Engineer: The target is a WhiB family transcriptional regulator from Streptomyces, possibly just one domain of it. Its sequence is MNRLHDLRAPDTAARAYHWRDDAACFGRAALFLPRKDYGPEYLASTLKAKRICENCPVRKACLDEAMATERADGEGGRAGVRGGLTPRERTARYSRQRRGIPEPATLLDQYLRRTEALDDGHVRWTVSTNNIAYLGRQYTPMQLAWALATRREPEGLLRTGCGLAGCVAAEHLTDAAMRRARSHTKRYAA

The starting design is a 63-residue minibinder: MTKLEERKEEVREAFEFYVKANGGDKKKVSFALAYFIEANSAGFNDDEFDELDELFEKLISLL

Which site are we looking at?

Analyst: A patch of loops, strands and helices in the target's C-terminal part, between N130 and R180. Every structure and every effect on binding here comes from prediction, with no laboratory measurement behind it. The starting design has no reliably predicted position on the target, and each trial is compared with the best design so far.

Engineer: If we introduce D to N at position 50, should we expect the binder to improve?

Analyst: No, expect no meaningful change. The replacement removes a negative charge from the binder's third helix while keeping the side chain's size. Neither version docks convincingly, so there are no contacts to compare, and D50 stays.

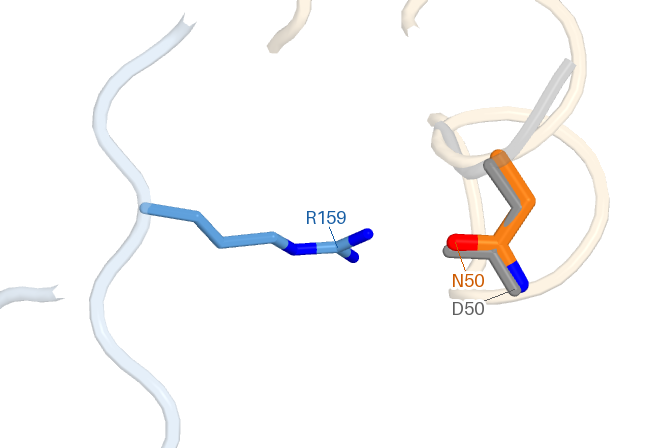
D to N at position 50 near target R159, with the old side chain gray, the new one orange and target residues blue. Each close-up shows one of several predicted models, with close polar atoms joined by dashes; some don't hold up in repeat predictions, and the text doesn't count them.

Engineer: Is D to W at position 53 likely to hurt the interaction with the target?

Analyst: Yes, it is predicted to hurt. A large aromatic ring takes the place of a small acid on the third helix. The binder's placement is uncertain before and after, so contacts cannot explain the decline. We keep D53.

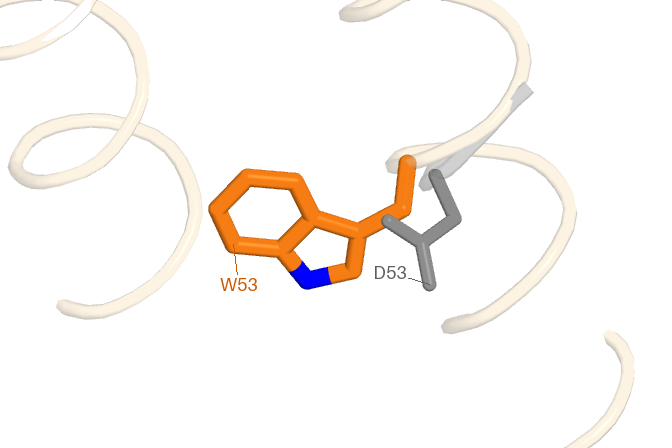
D to W at position 53, with the old binder laid onto the new pose and no target residue close enough to draw.

Engineer: Should F to Y at position 56 go into the affinity-maturation round?

Analyst: There is no need; predicted binding seems unaffected. Adding a hydroxyl to this ring on the third helix leaves the binder without a settled position, and F56 remains.

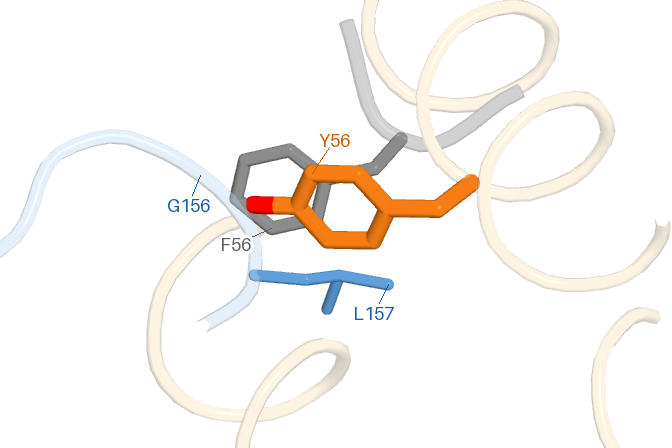
F to Y at position 56, with target G156 and L157.

Engineer: Should we expect an improvement from E to I at position 38?

Analyst: No, expect a decline. Isoleucine puts a branched, nonpolar group on the second helix where glutamate could form hydrogen bonds. That loss might matter, but neither model is dependable enough to show it. E38 stays.

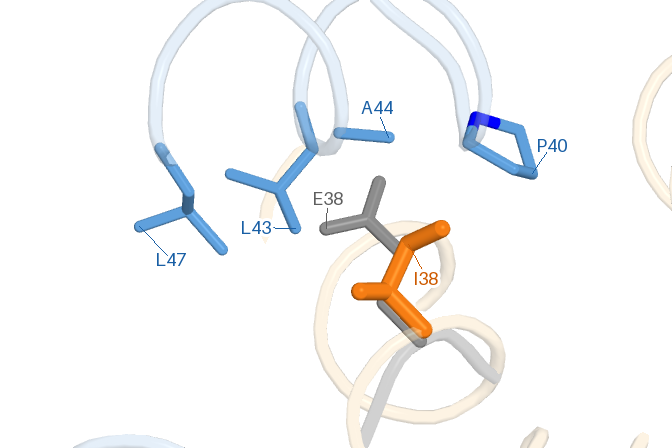
E to I at position 38, with the old binder laid onto the new pose beside target P40, L43, A44 and L47.

Engineer: Is E to L at position 38 likely to hurt?

Analyst: Yes, the prediction is worse, so it is dropped. Leucine generally suits helices better than isoleucine, which suggests that helix preference alone is not the problem. The docking is still unresolved.

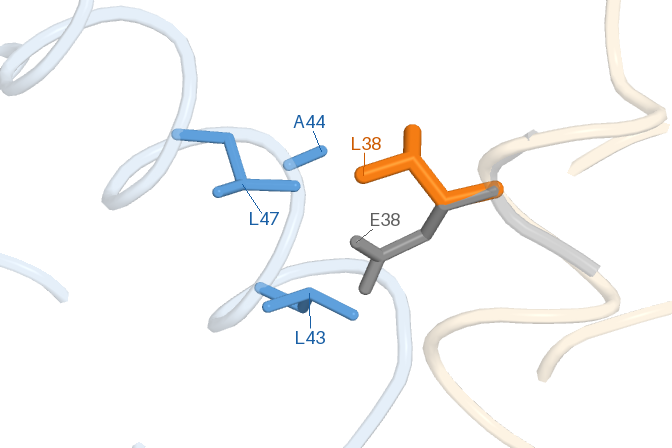
E to L at position 38, with the old binder laid onto the new pose beside target L43, A44 and L47.

Engineer: Does F to Y at position 49 belong in the maturation round?

Analyst: It is optional at most; computed binding is about the same. This third-helix position stays aromatic and gains a polar tip, but no trustworthy interface appears. The replacement is not carried forward.

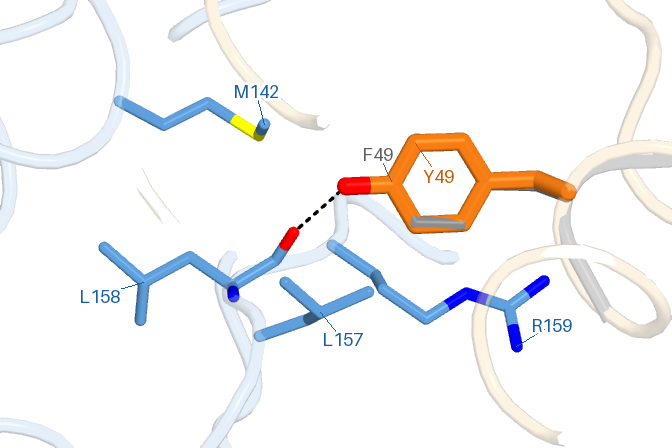
F to Y at position 49, with the old binder laid onto the new pose beside target M142, L157, L158 and R159.

Engineer: With E to K at position 38, should the binder improve?

Analyst: No, a decline is expected. Lysine keeps a long, polar side chain but reverses the charge and cannot accept hydrogen bonds. Polarity alone apparently isn't enough, though there are no reliable contacts to check. We retain E38.

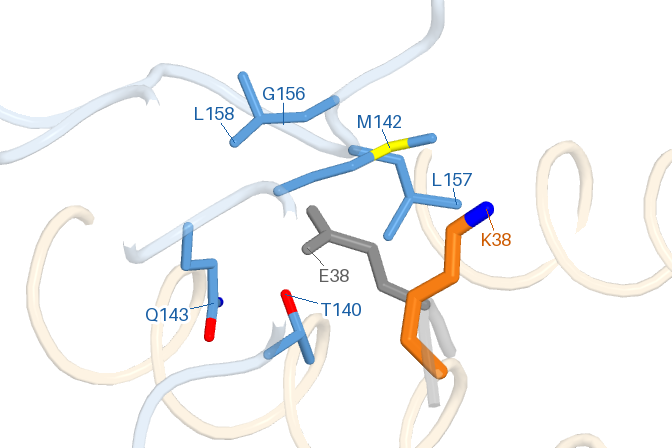
E to K at position 38, with target T140, M142, Q143 and G156 to L158.

Engineer: Would F to D at position 31 harm the interaction?

Analyst: No, the predicted interaction stays about the same. Trading a ring for a small acid on the second helix is a drastic change, but with neither binder clearly docked, the tie says little about this position. It is not adopted.

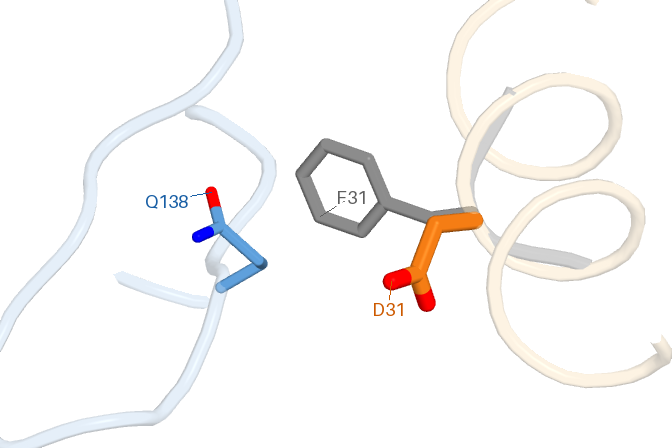
F to D at position 31, with the old binder laid onto the new pose beside target Q138.

Engineer: Should we take A to F at position 34 into maturation?

Analyst: We can leave it out; modelled binding seems unaffected. The ring adds nonpolar bulk to the second helix without giving the binder a definite place on the target.

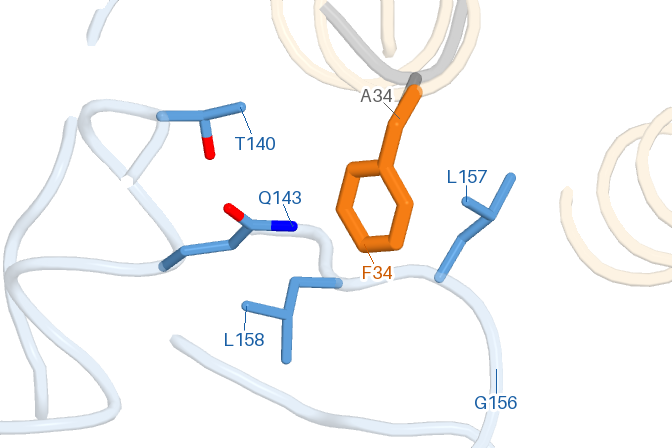
A to F at position 34, with the old binder laid onto the new pose beside target T140, Q143 and G156 to L158.

Engineer: If we introduce E to Y at position 38, should we expect a gain?

Analyst: No, expect it to do worse. Tyrosine can form hydrogen bonds, but from the end of a rigid, bulky ring, which may be a poor substitute for glutamate's flexible arm. The placement remains doubtful, and E38 stays.

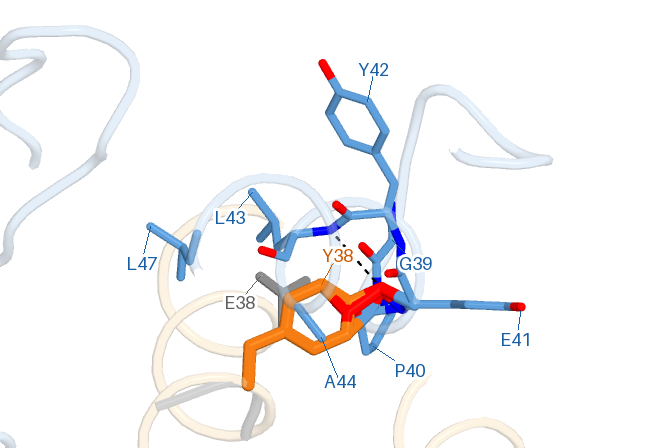
E to Y at position 38, with the old binder laid onto the new pose beside target G39 to A44 and L47.

Engineer: Is E to Q at position 38 likely to weaken the interaction?

Analyst: No, it is predicted to stay much the same. Glutamine keeps glutamate's shape and an oxygen that accepts hydrogen bonds. Since I, L, K and Y all fare worse, those features may matter more than charge, a tentative inference without a firm pose. We keep E38.

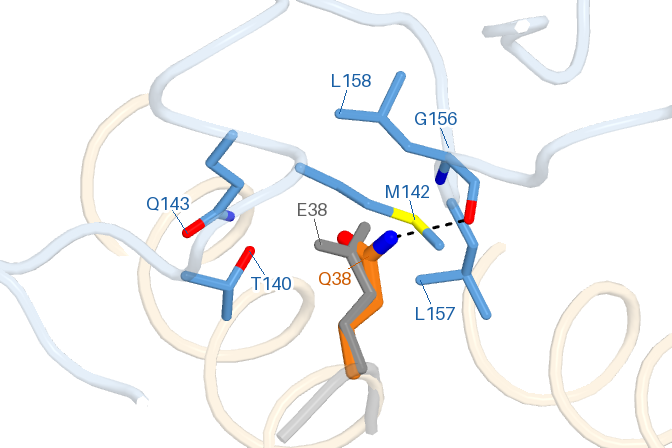
E to Q at position 38, with target T140, M142, Q143 and G156 to L158.

Engineer: Should I to F at position 37 go into the maturation round?

Analyst: Nothing calls for it; predicted binding hardly moves. A larger nonpolar side chain on the second helix leaves the docking ambiguous, so I37 remains.

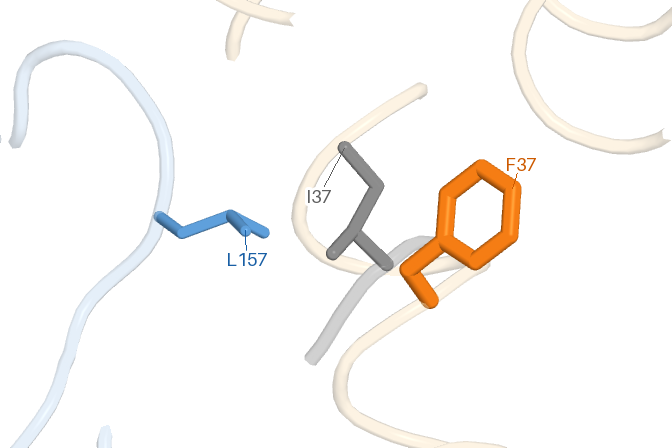
I to F at position 37, with the old binder laid onto the new pose beside target L157.

Engineer: Can we expect D to A at position 46 to improve the binder?

Analyst: No, expect essentially no change. Alanine removes an acid from the third helix, but with no credible interface in either model, we cannot tell what that acid might offer. D46 stays.

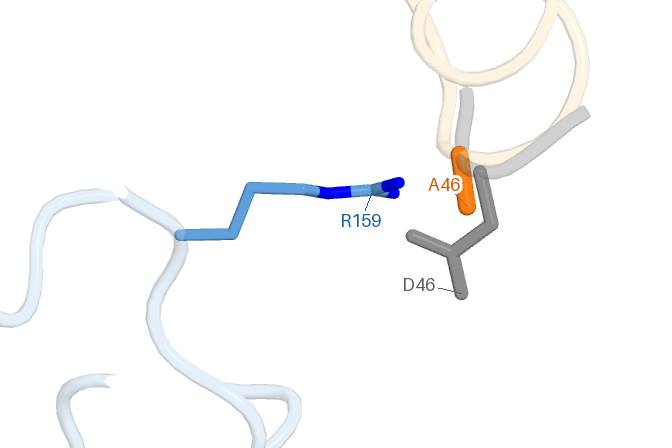
D to A at position 46, with target R159.

Engineer: Is F to M at position 49 likely to hurt the interaction?

Analyst: No, it is predicted to help greatly. The binder goes from an uncertain placement to a well-defined one, with M49 resting against target R159. A slim, flexible methionine can plausibly follow the nonpolar stem of arginine where the rigid rings of F and Y fit less well. This becomes the best design so far.

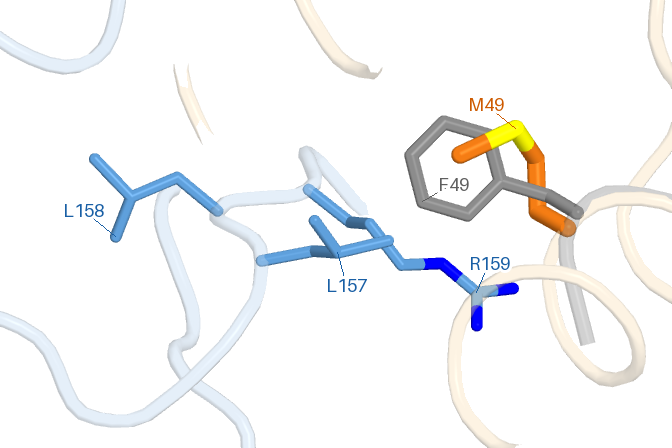
F to M at position 49, with target L157, L158 and R159.

Engineer: Should F to W at position 31 go into the maturation round?

Analyst: Yes, it gives a large predicted boost. Binder F31 lies against target R137, Y139 and Q143, and its backbone forms a hydrogen bond to Q143. W31 keeps all of that, extends to target E153 and P154, and adds a hydrogen bond to the backbone of Q138. The broader ring and its NH donor, which phenylalanine lacks, probably account for the gain. W31 joins M49 in the best design so far.

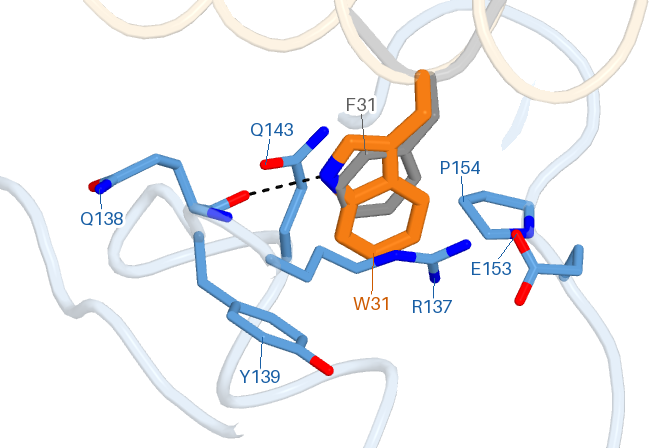
F to W at position 31, with target R137, Q138, Y139, Q143, E153 and P154.

Engineer: If we now introduce M to F at position 49, should we expect an improvement?

Analyst: No, expect a steep decline. Phenylalanine still meets target R159 and also touches L157, as binder D53 now does. However, binder D46 loses its backbone hydrogen bond to R159. The ring may shift how the third helix sits against that loop, so added contact need not mean a better fit. M49 stays.

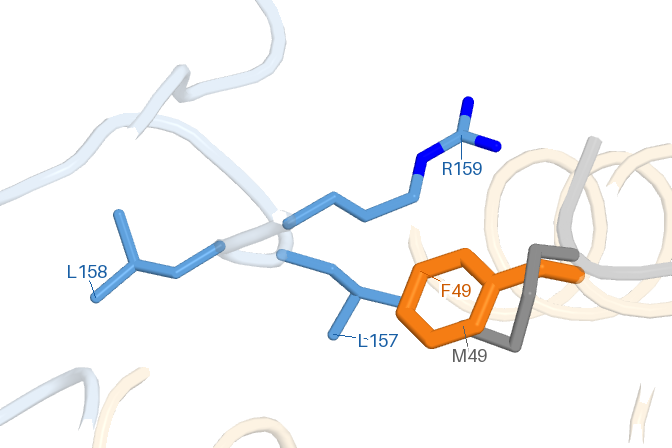
M to F at position 49, with target L157, L158 and R159.

Engineer: Would Y to N at position 35 hurt the interaction?

Analyst: No, it is predicted to help. On the second helix, Y35 leans on target N131, Q138, Y139, T140 and Q143 without forming hydrogen bonds. N35 gives up the Y139 contact but stays against T140 and Q143, and forms hydrogen bonds to N131, Q143 and the backbone of Q138. A small amide that both donates and accepts seems better matched to this polar patch. The best design so far now includes N35.

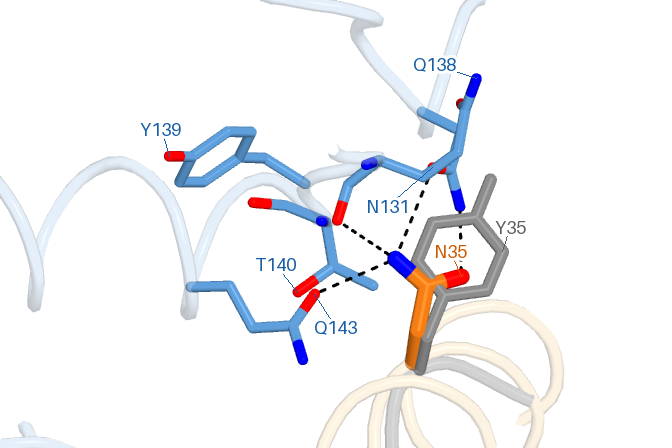
Y to N at position 35, with target N131, Q138, Y139, T140 and Q143.

Engineer: Should N to E at position 35 go into the maturation round?

Analyst: No, it severely undermines predicted binding. E35 keeps the hydrogen bond to target N131 and still touches Q138, T140 and Q143, but the hydrogen bonds to Q143 and the Q138 backbone disappear. Glutamate is longer and cannot donate, and it may bring a poorly compensated charge into the interface. We keep N35.

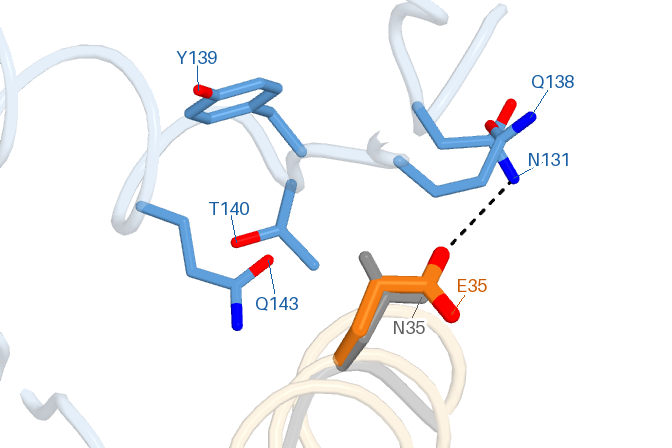
N to E at position 35, with target N131, Q138, Y139, T140 and Q143.

Engineer: Which design is best overall?

Analyst: The one combining F to M at position 49, F to W at position 31 and Y to N at position 35. It is predicted to bind far better than the start, with a confidently modelled interface. Its sequence is MTKLEERKEEVREAFEFYVKANGGDKKKVSWALANFIEANSAGFNDDEMDELDELFEKLISLL

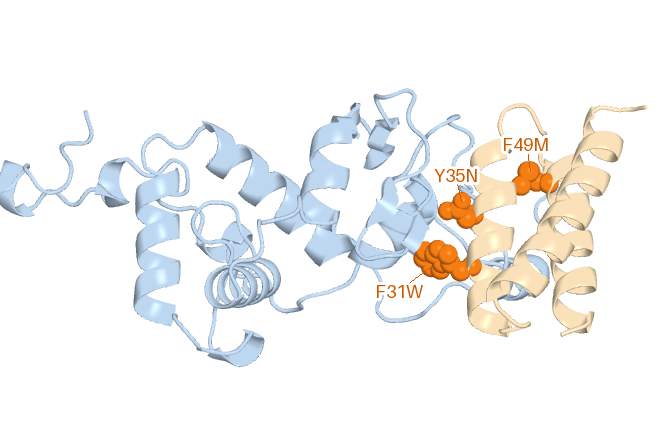
The whole final complex, with the target pale blue, the binder pale orange and side chains that differ from the start as orange spheres.

Engineer: So what does this target want from a binder?

Analyst: On the binder's second helix, the predictions favor a broad aromatic with a hydrogen-bond donor at position 31, spanning target R137, Y139, Q143, E153 and P154, and a short neutral amide at 35 for N131, Q143 and the Q138 backbone. Binder E38 forms hydrogen bonds to target T140 and the L158 backbone and lies against M142, while the backbone of binder A39 bonds to target N130.

On the third helix, they favor a flexible, nonpolar methionine at 49 against target R159. Binder D46, D50 and D53 form salt bridges with that arginine, and D53 also pairs with target R179. Nonpolar contact comes from binder I37 against target L157, and binder F56 against G156 and L157. Replacements at these positions other than 49, and at 38, were tried only before the binder had a clear pose, so the ties there do not show that those residues are dispensable.

The predictions argue against aromatic rings at 49, glutamate or tyrosine in place of asparagine at 35 and, more tentatively, tryptophan at 53 and nonpolar, aromatic or positively charged side chains at 38.